Scientist: The target is LptE, an LPS-assembly lipoprotein from Marinomonas. Its sequence is: MLAFFNNTTRSLFLAFIALSVTACGFQLRGQAEIPQALKTITLTSEAKSNTFNTSLRIALTRAGITVVDAKDAADDVLELKVNAITTADTVLARNSSNDITQIERRMRTSYFIRQDDGKSLYGPRTVSTSKTLSNQNSEESTKAAYNKSKEEEMSEELANQLIYDLGYAPIK

The starting design is an 82-residue minibinder: QDIEDLSADERWDLLNEYFMQRAPEYGIPPYYFANADYYSEEEKEKLRQLIEKIYREMVAPFGEDFSEDEFEEVRQFYLSAV

The two are predicted to dock like this:
């Protein structure tokens, strides 16, 4: 943007941003308590991963959140909607034969908090996790076992990131 | 600093922010992705076409700084929500 004049305006702008960052980072540890309105929810997951959906339900339970069946839920019970997981890879390393040996794998999803009539109160919120996957030039069965183990770890991490993010929802 | 110095997540965030800021201009209110599961297949197809329109148009402002794989990652993220 060419509208900013450099010295004085830039200095004031950067100072404002620094103050904003400092205030936002004041709580470096300690997770916000789950909002009362989210202590009982229904869950709709479009994720096609049993590993992720299991990890998500475990993370919800550990956070003190009760998941009820939508048909049994009172009208004021909010819905956590989780979209499909996408995965993308970036090559990190190759051996001397040009075989891929390491990748960075990223998993992403989004979630919304909806009323029983489908009106969204919060979201879309994106959560993601990434992991370096080695052994990509291993024998196929060894590589498959390794990658499956990492998928399980990443699924747990992604579910935990979702619950962590949910604690900051500005609801009620 | 330079866009090439950003992490993969920061680069994805730039593309995602562009998409979310432009979606209303193409008739995609921010909450359409919350309710896509309520849409008919005809409505979902219209939503996919609007997503593809934004995808094509965002290539111009970012095209030399981002790879085709990075654009595809954002495209698949939005299409998978429908």
């Amino acid at each position: 943007m060419l509208a900013f004049f450099n010295n004085t305006t830039r200095s004031l702008f950067l100072a404002f941003i620094a103050l904003s960052v400092t205030a936002c980072g004041f709580q470096l540890r300690g997770q916000a308590e789950i909002p009362q309105a989210l202590k009982t929810i229904t869950l709709t997951s479009e994720a096609k991963s049993n590993t992720f959906n299991t990890s998500l339900r475990i993370a919800l339970t550990r956070a003190g959140i009760t998941v009820v069946d939508a048909k049994d839920a009172a009208d004021d019970v909010l819905e956590l909607k989780v979209n499909a997981i996408t995965t993308a890879d970036t090559v990190l390393a190759r051996n001397s034969s040009n075989d891929i040996t390491q990748i960075e794998r990223r998993m992403r999803t989004s979630y919304f908090i909806r009323q029983d009539d489908g009106k969204s109160l919060y979201g879309p919120r994106t959560v993601s996790t990434s992991k370096t996957l080695s052994n990509q030039n291993s024998e196929e069965s060894t590589k498959a076992a390794y990658n499956k183990s990492k998928e399980e770890e990443m699924s747990e991490e992604l579910a935990n990131q979702l619950i962590y993010d949910l604690g900051y929802a500005p609801i009620k | 600093q330079d866009i090439e110095d950003l992490s993969a997540d920061e680069r994805w965030d730039l593309l995602n922010e562009y998409f979310m800021q432009r979606a209303p201009e193409y008739g995609i209110p921010p909450y359409y992705f919350a309710n896509a599961d309520y849409y008919s297949e005809e409505e979902k197809e219209k939503l996919r076409q609007l997503i593809e329109k934004i995808y094509r148009e965002m290539v111009a402002p970012f095209g030399e700084d981002f790879s085709e794989d990075e654009f595809e990652e954002v495209r698949q993220f939005y299409l998978s929500a429908v």

Where does it sit?

Colleague: Across the target's strands and adjoining loops. Binder helices 1 and 4 meet around target R108, while helix 2 lies against target F112 and R114. All structures and binding effects here are computed estimates that would need experimental confirmation.

Scientist: What's the verdict on Y31L/A34Y in the binder?

Colleague: Strongly detrimental in the predictions, with no reliable placement on the target. Binder loop residue Y31 only grazes target S120, but A34 in helix 2 rests on target F112 and makes a backbone hydrogen bond to target R114. Tyrosine may be too bulky there, though either substitution could be responsible.

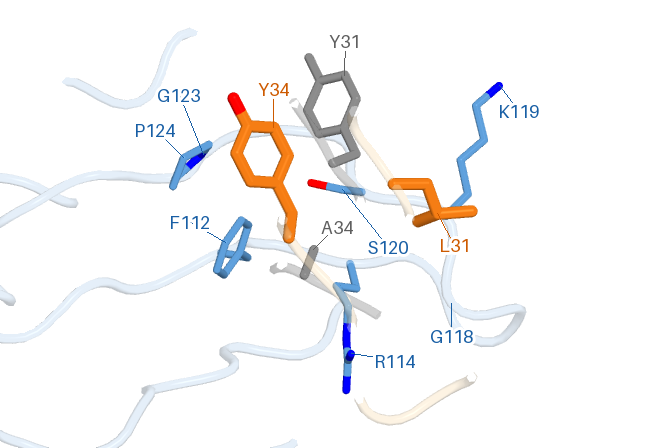
Y31L/A34Y near target F112, R114 and S120, with old side chains gray, new ones orange and target residues blue. These views use one predicted model apiece and draw its polar contacts as dashes; some don't hold up in repeat predictions, and the text doesn't count them.

Scientist: How does F77Y/A81L stack up against the starting design?

Colleague: Far behind on predicted binding. In helix 4, F77 lies against target R108, T109 and T126, and A81 against target N83. The variant has no dependable pose. Burying a hydroxyl or fitting a larger leucine could be costly.

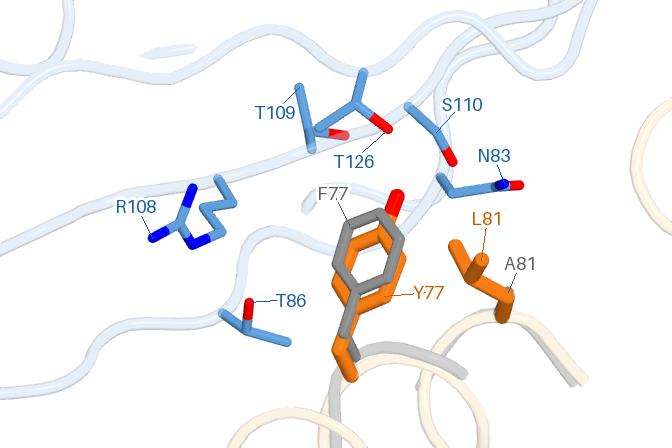
F77Y/A81L beside target N83, R108, T109 and T126.

Scientist: Is binding preserved with D37E/F77Y?

Colleague: No, it's predicted to fall sharply, and the docking becomes uncertain. Binder D37 in helix 2 forms salt bridges with target K81 and R114, which the longer glutamate might misalign. F77Y also recurs, making its hydroxyl a suspect without isolating it.

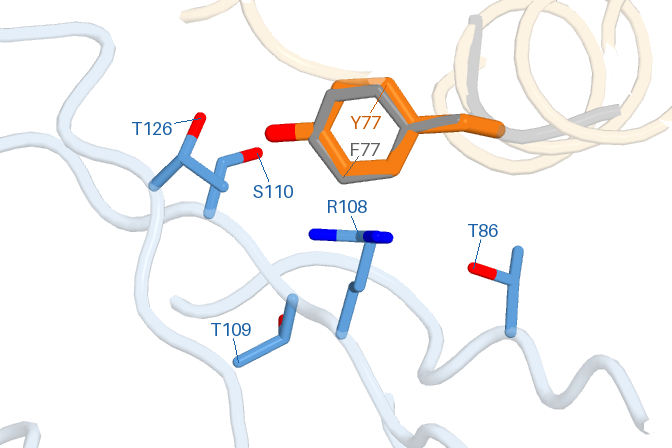
F77Y among target R108, T109 and T126.

Scientist: Does W12F/N16Q/S80A improve binding?

Colleague: Yes, in the predictions, and it becomes the current lead. In helix 1, F12 keeps tryptophan's contact with target R108 but gives up target T126. Q16 hydrogen-bonds to that threonine, which the shorter asparagine only brushes. Binder position 80 skims target A84 and T86 either way. Glutamine's reach may help, but the three substitutions share the result.

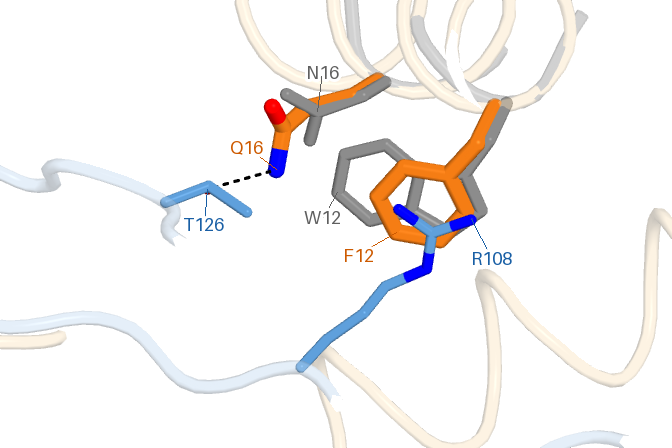
W12F and N16Q beside target R108 and T126.

Scientist: Frankly, is L14I/Y38R bad news for binding?

Colleague: No, predicted binding rises, and both substitutions carry forward. Binder position 14 has no lasting contact before or after. In helix 2, Y38 rests against target R114 and G118, whereas R38 keeps the R114 contact and forms a salt bridge with target E79. That pairing plausibly outweighs having two arginines close together. Nearby, binder D37 gains packing against target K81, while binder F33 and A34 lose packing against target F112 and R114, respectively.

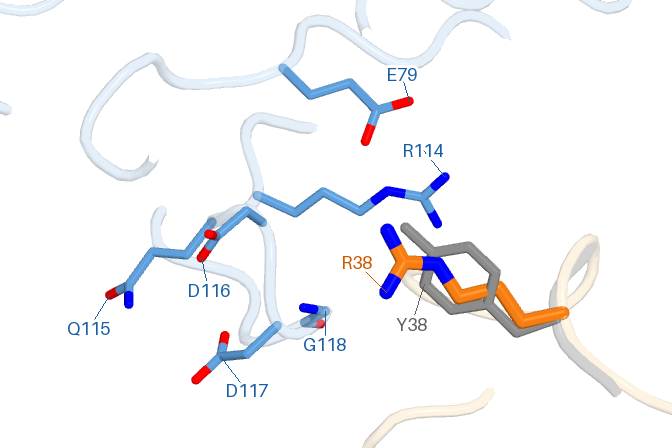
Y38R with target E79, R114 and G118.

Scientist: Your verdict on F12I/E73D?

Colleague: Very detrimental to modelled binding, leaving no trustworthy pose. Binder F12 leans on target R108, and E73 in helix 4 touches target A88 while pairing with target R106 and R108. Aspartate keeps the charge but may fall short of those arginines, and isoleucine lacks the flat ring that suits packing against arginine.

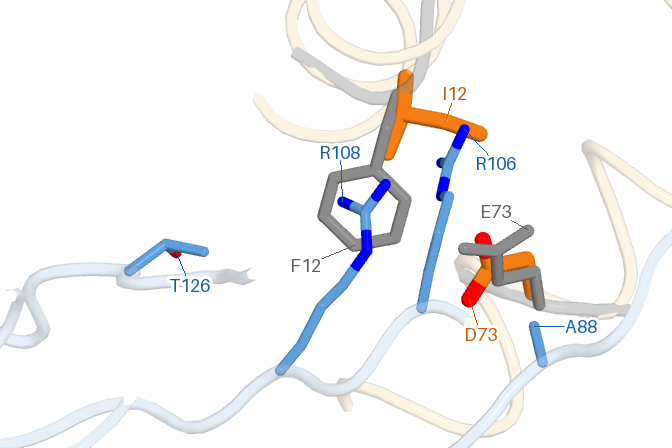
F12I/E73D near target A88, R106 and R108.

Scientist: How does L47M compare with the current lead?

Colleague: Ahead on predicted binding, so it takes over. Neither side chain at this helix 3 position steadily touches the target. Elsewhere, binder Y31 settles against target K119 and S120, and binder F33 gains a backbone hydrogen bond to target N83. Binder A8 and R38 lose packing against target R106 and R114, respectively. Flexible methionine may adjust how the helices sit, an indirect effect.

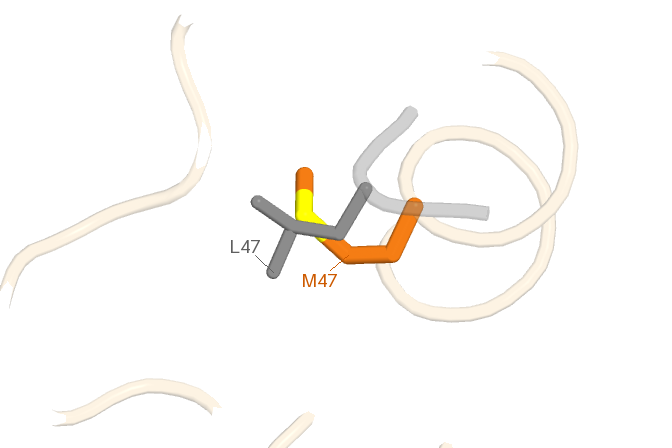
L47M in the binder, with no target residue close enough to show.

Scientist: Does F77M/Y78M preserve binding?

Colleague: No, computed binding is greatly reduced. Binder M77 still meets target R108 and T109 but trades target T126 for T86, and position 78 makes no steady contact either way. The hydrogen bond from binder F33 to target N83 disappears. Methionine may replace the ring's broad surface poorly, despite added contacts elsewhere.

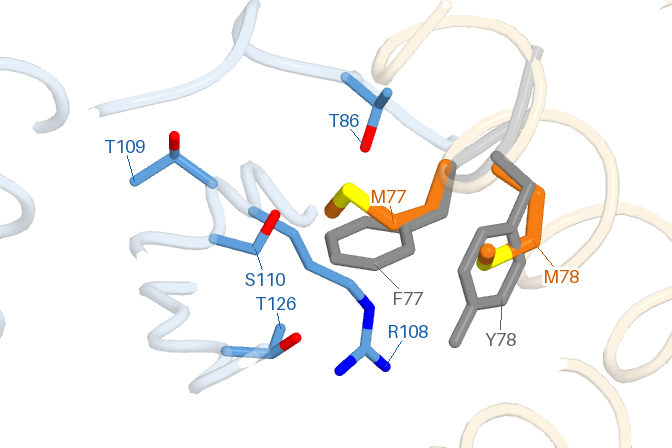
F77M/Y78M with target T86, R108, T109 and T126.

Scientist: Does P61E/A81M improve binding?

Colleague: No, it's predicted to be much worse. Binder M81 presses against target N83, which alanine only grazes in the current lead, and binder F33 loses its hydrogen bond to that residue. Crowding is a plausible cause. However, E61 in helix 3 also replaces a proline and picks up target F5, outside the main site.

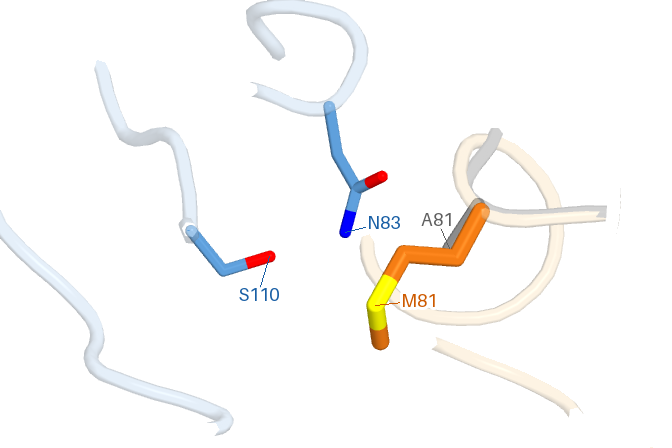
A81M beside target N83 and S110.

Scientist: Is Q21R/Q76R/F77M bad news?

Colleague: Yes, expected binding suffers badly. R21 in helix 1 gains contact with target F13. In helix 4, R76 hydrogen-bonds to the backbone of target T87, where glutamine merely brushes target T86. But M77 loses target R108 and T109, lying against T86, S110 and T126 instead. Losing the ring's packing may outweigh the gains.

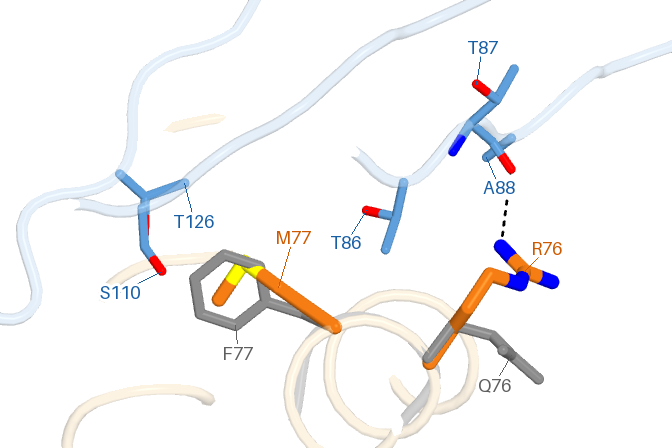
Q76R and F77M near target T86, T87, S110 and T126.

Scientist: And the verdict on Q21R/F71I/Q76R?

Colleague: Neutral in the predictions, so the current lead stays. Binder positions 21 and 71 have no persistent target contact before or after. R76 again reaches the backbone of target T87, and the retained F77 adds target S110. An exposed hydrogen bond may gain little because it competes with water.

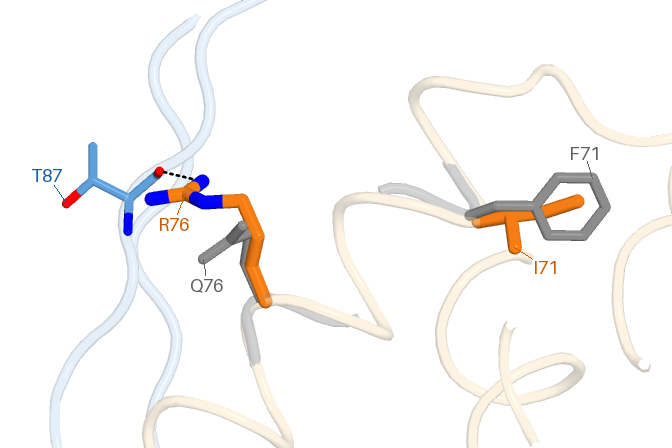
F71I and Q76R with target T87.

Scientist: Where does Q21R/F77M stand against the current lead?

Colleague: Far behind, as modelled. Binder R21 finds no steady partner. M77 holds target R108 and T126 but loses T109, and binder F33 loses its bond to target N83. Since Q21R also appears in a neutral design, and each design with F77M drops steeply, the missing ring is the likelier cause.

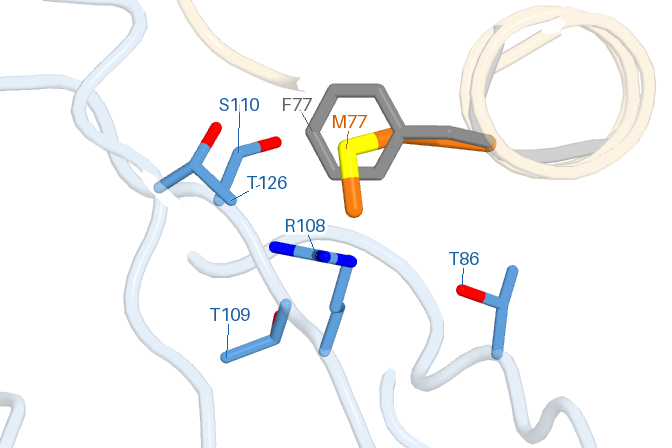
F77M among target R108, T109 and T126.

Scientist: Is binding preserved with P61E/Q76R?

Colleague: Yes, predicted binding is essentially preserved, though neither substitution is kept. Unlike proline, binder E61 touches target R10 and makes a backbone hydrogen bond with it. Binder R76 only skims target T86, T87 and A88. These peripheral contacts seem to add little. With P61E tolerated here, A81M becomes the stronger suspect in P61E/A81M.

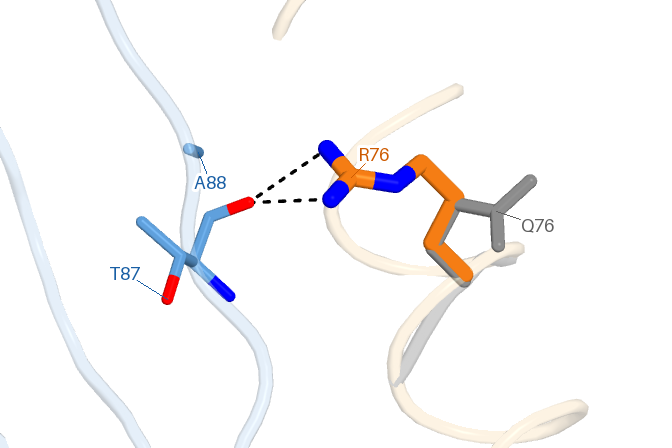
Q76R beside target T87 and A88.

Scientist: Does D37P/A80L improve binding?

Colleague: No, it makes modelled binding far worse, and the binder has no convincing position on the target. Binder D37 lies against target K81 and pairs with both K81 and R114, despite the like charge of target E46 nearby. Proline can't form those salt bridges and may distort helix 2. Leucine could also crowd target A84 and T86, which binder A80 only brushes, so either substitution could account for the drop.

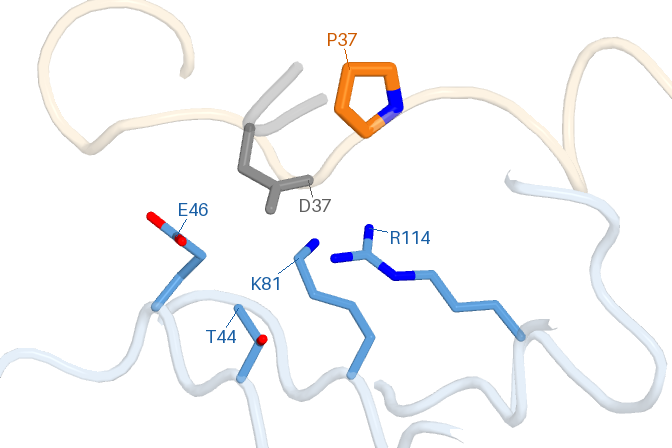
D37P near target E46, K81 and R114.

Scientist: Is E10A/P61E/Q76R bad news for binding?

Colleague: No, it's computed to be roughly neutral, and the current lead stands. In helix 1, E10 has no steady partner and alanine just grazes target V21. Binder E61 meets target R10, and binder R76 bonds to the backbone of target T87, again without evident benefit.

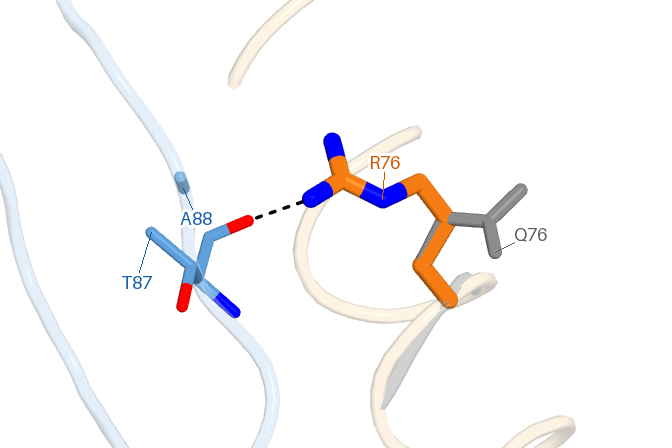
Q76R with target T87 and A88.

Scientist: What's the verdict on F33H/A80I?

Colleague: Severely detrimental to predicted binding, with no reliable pose. In helix 2, F33 rests on target F112 and makes its backbone hydrogen bond to target N83. The smaller, more polar histidine may be a poor partner for that aromatic ring. Binder position 80 also gains bulk again beside target A84 and T86, so the two effects can't be separated.

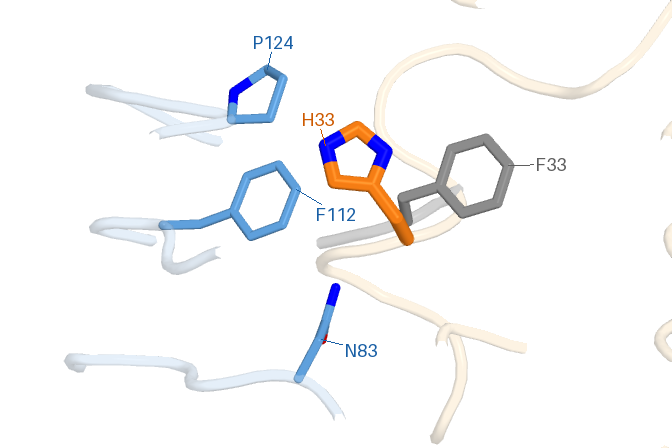
F33H beside target N83, F112 and P124.

Scientist: Which design comes out best overall?

Colleague: The one carrying W12F/L14I/N16Q/Y38R/L47M/S80A, predicted to bind far better than the starting design, with a confidently modelled interface. Its sequence is: QDIEDLSADERFDILQEYFMQRAPEYGIPPYYFANADRYSEEEKEKMRQLIEKIYREMVAPFGEDFSEDEFEEVRQFYLAAV

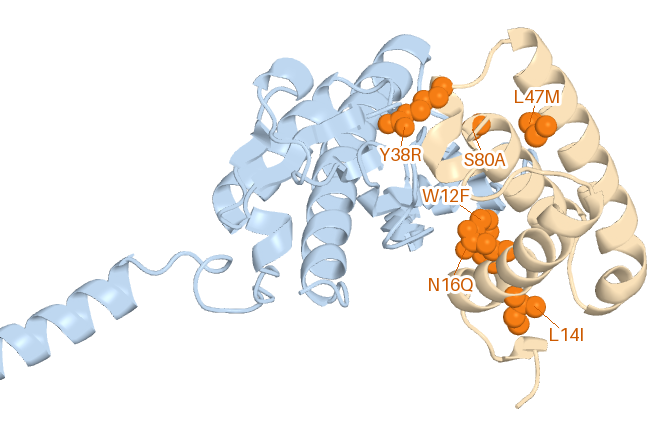
The whole final complex, with the target pale blue, the binder pale orange and the side chains that differ from the start as orange spheres.

Scientist: So what does this target want from a binder?

Colleague: The predictions favor acids and aromatic rings around target R108. Binder D9 and E73 form salt bridges with it, E73 also reaches target R106, and binder F12 and F77 lie against R108. Next to them, binder Q16 is long enough to hydrogen-bond to target T126.

In helix 2, they favor aromatic F33 and small A34 against target F112, polar N35 bonding to target R114 and G118, acidic D37 pairing with target K81 and R114, and basic R38 facing target E79. Away from the interface, methionine at binder position 47 appears to help indirectly.

The clearest thing to avoid is replacing binder F77 with methionine or tyrosine. The predictions also lean against extra bulk at binder positions 34, 80 and 81, changing D37 or E73 even to the other acid, and giving up phenylalanine at 12 or 33, though each of those cautions rests on designs with more than one substitution.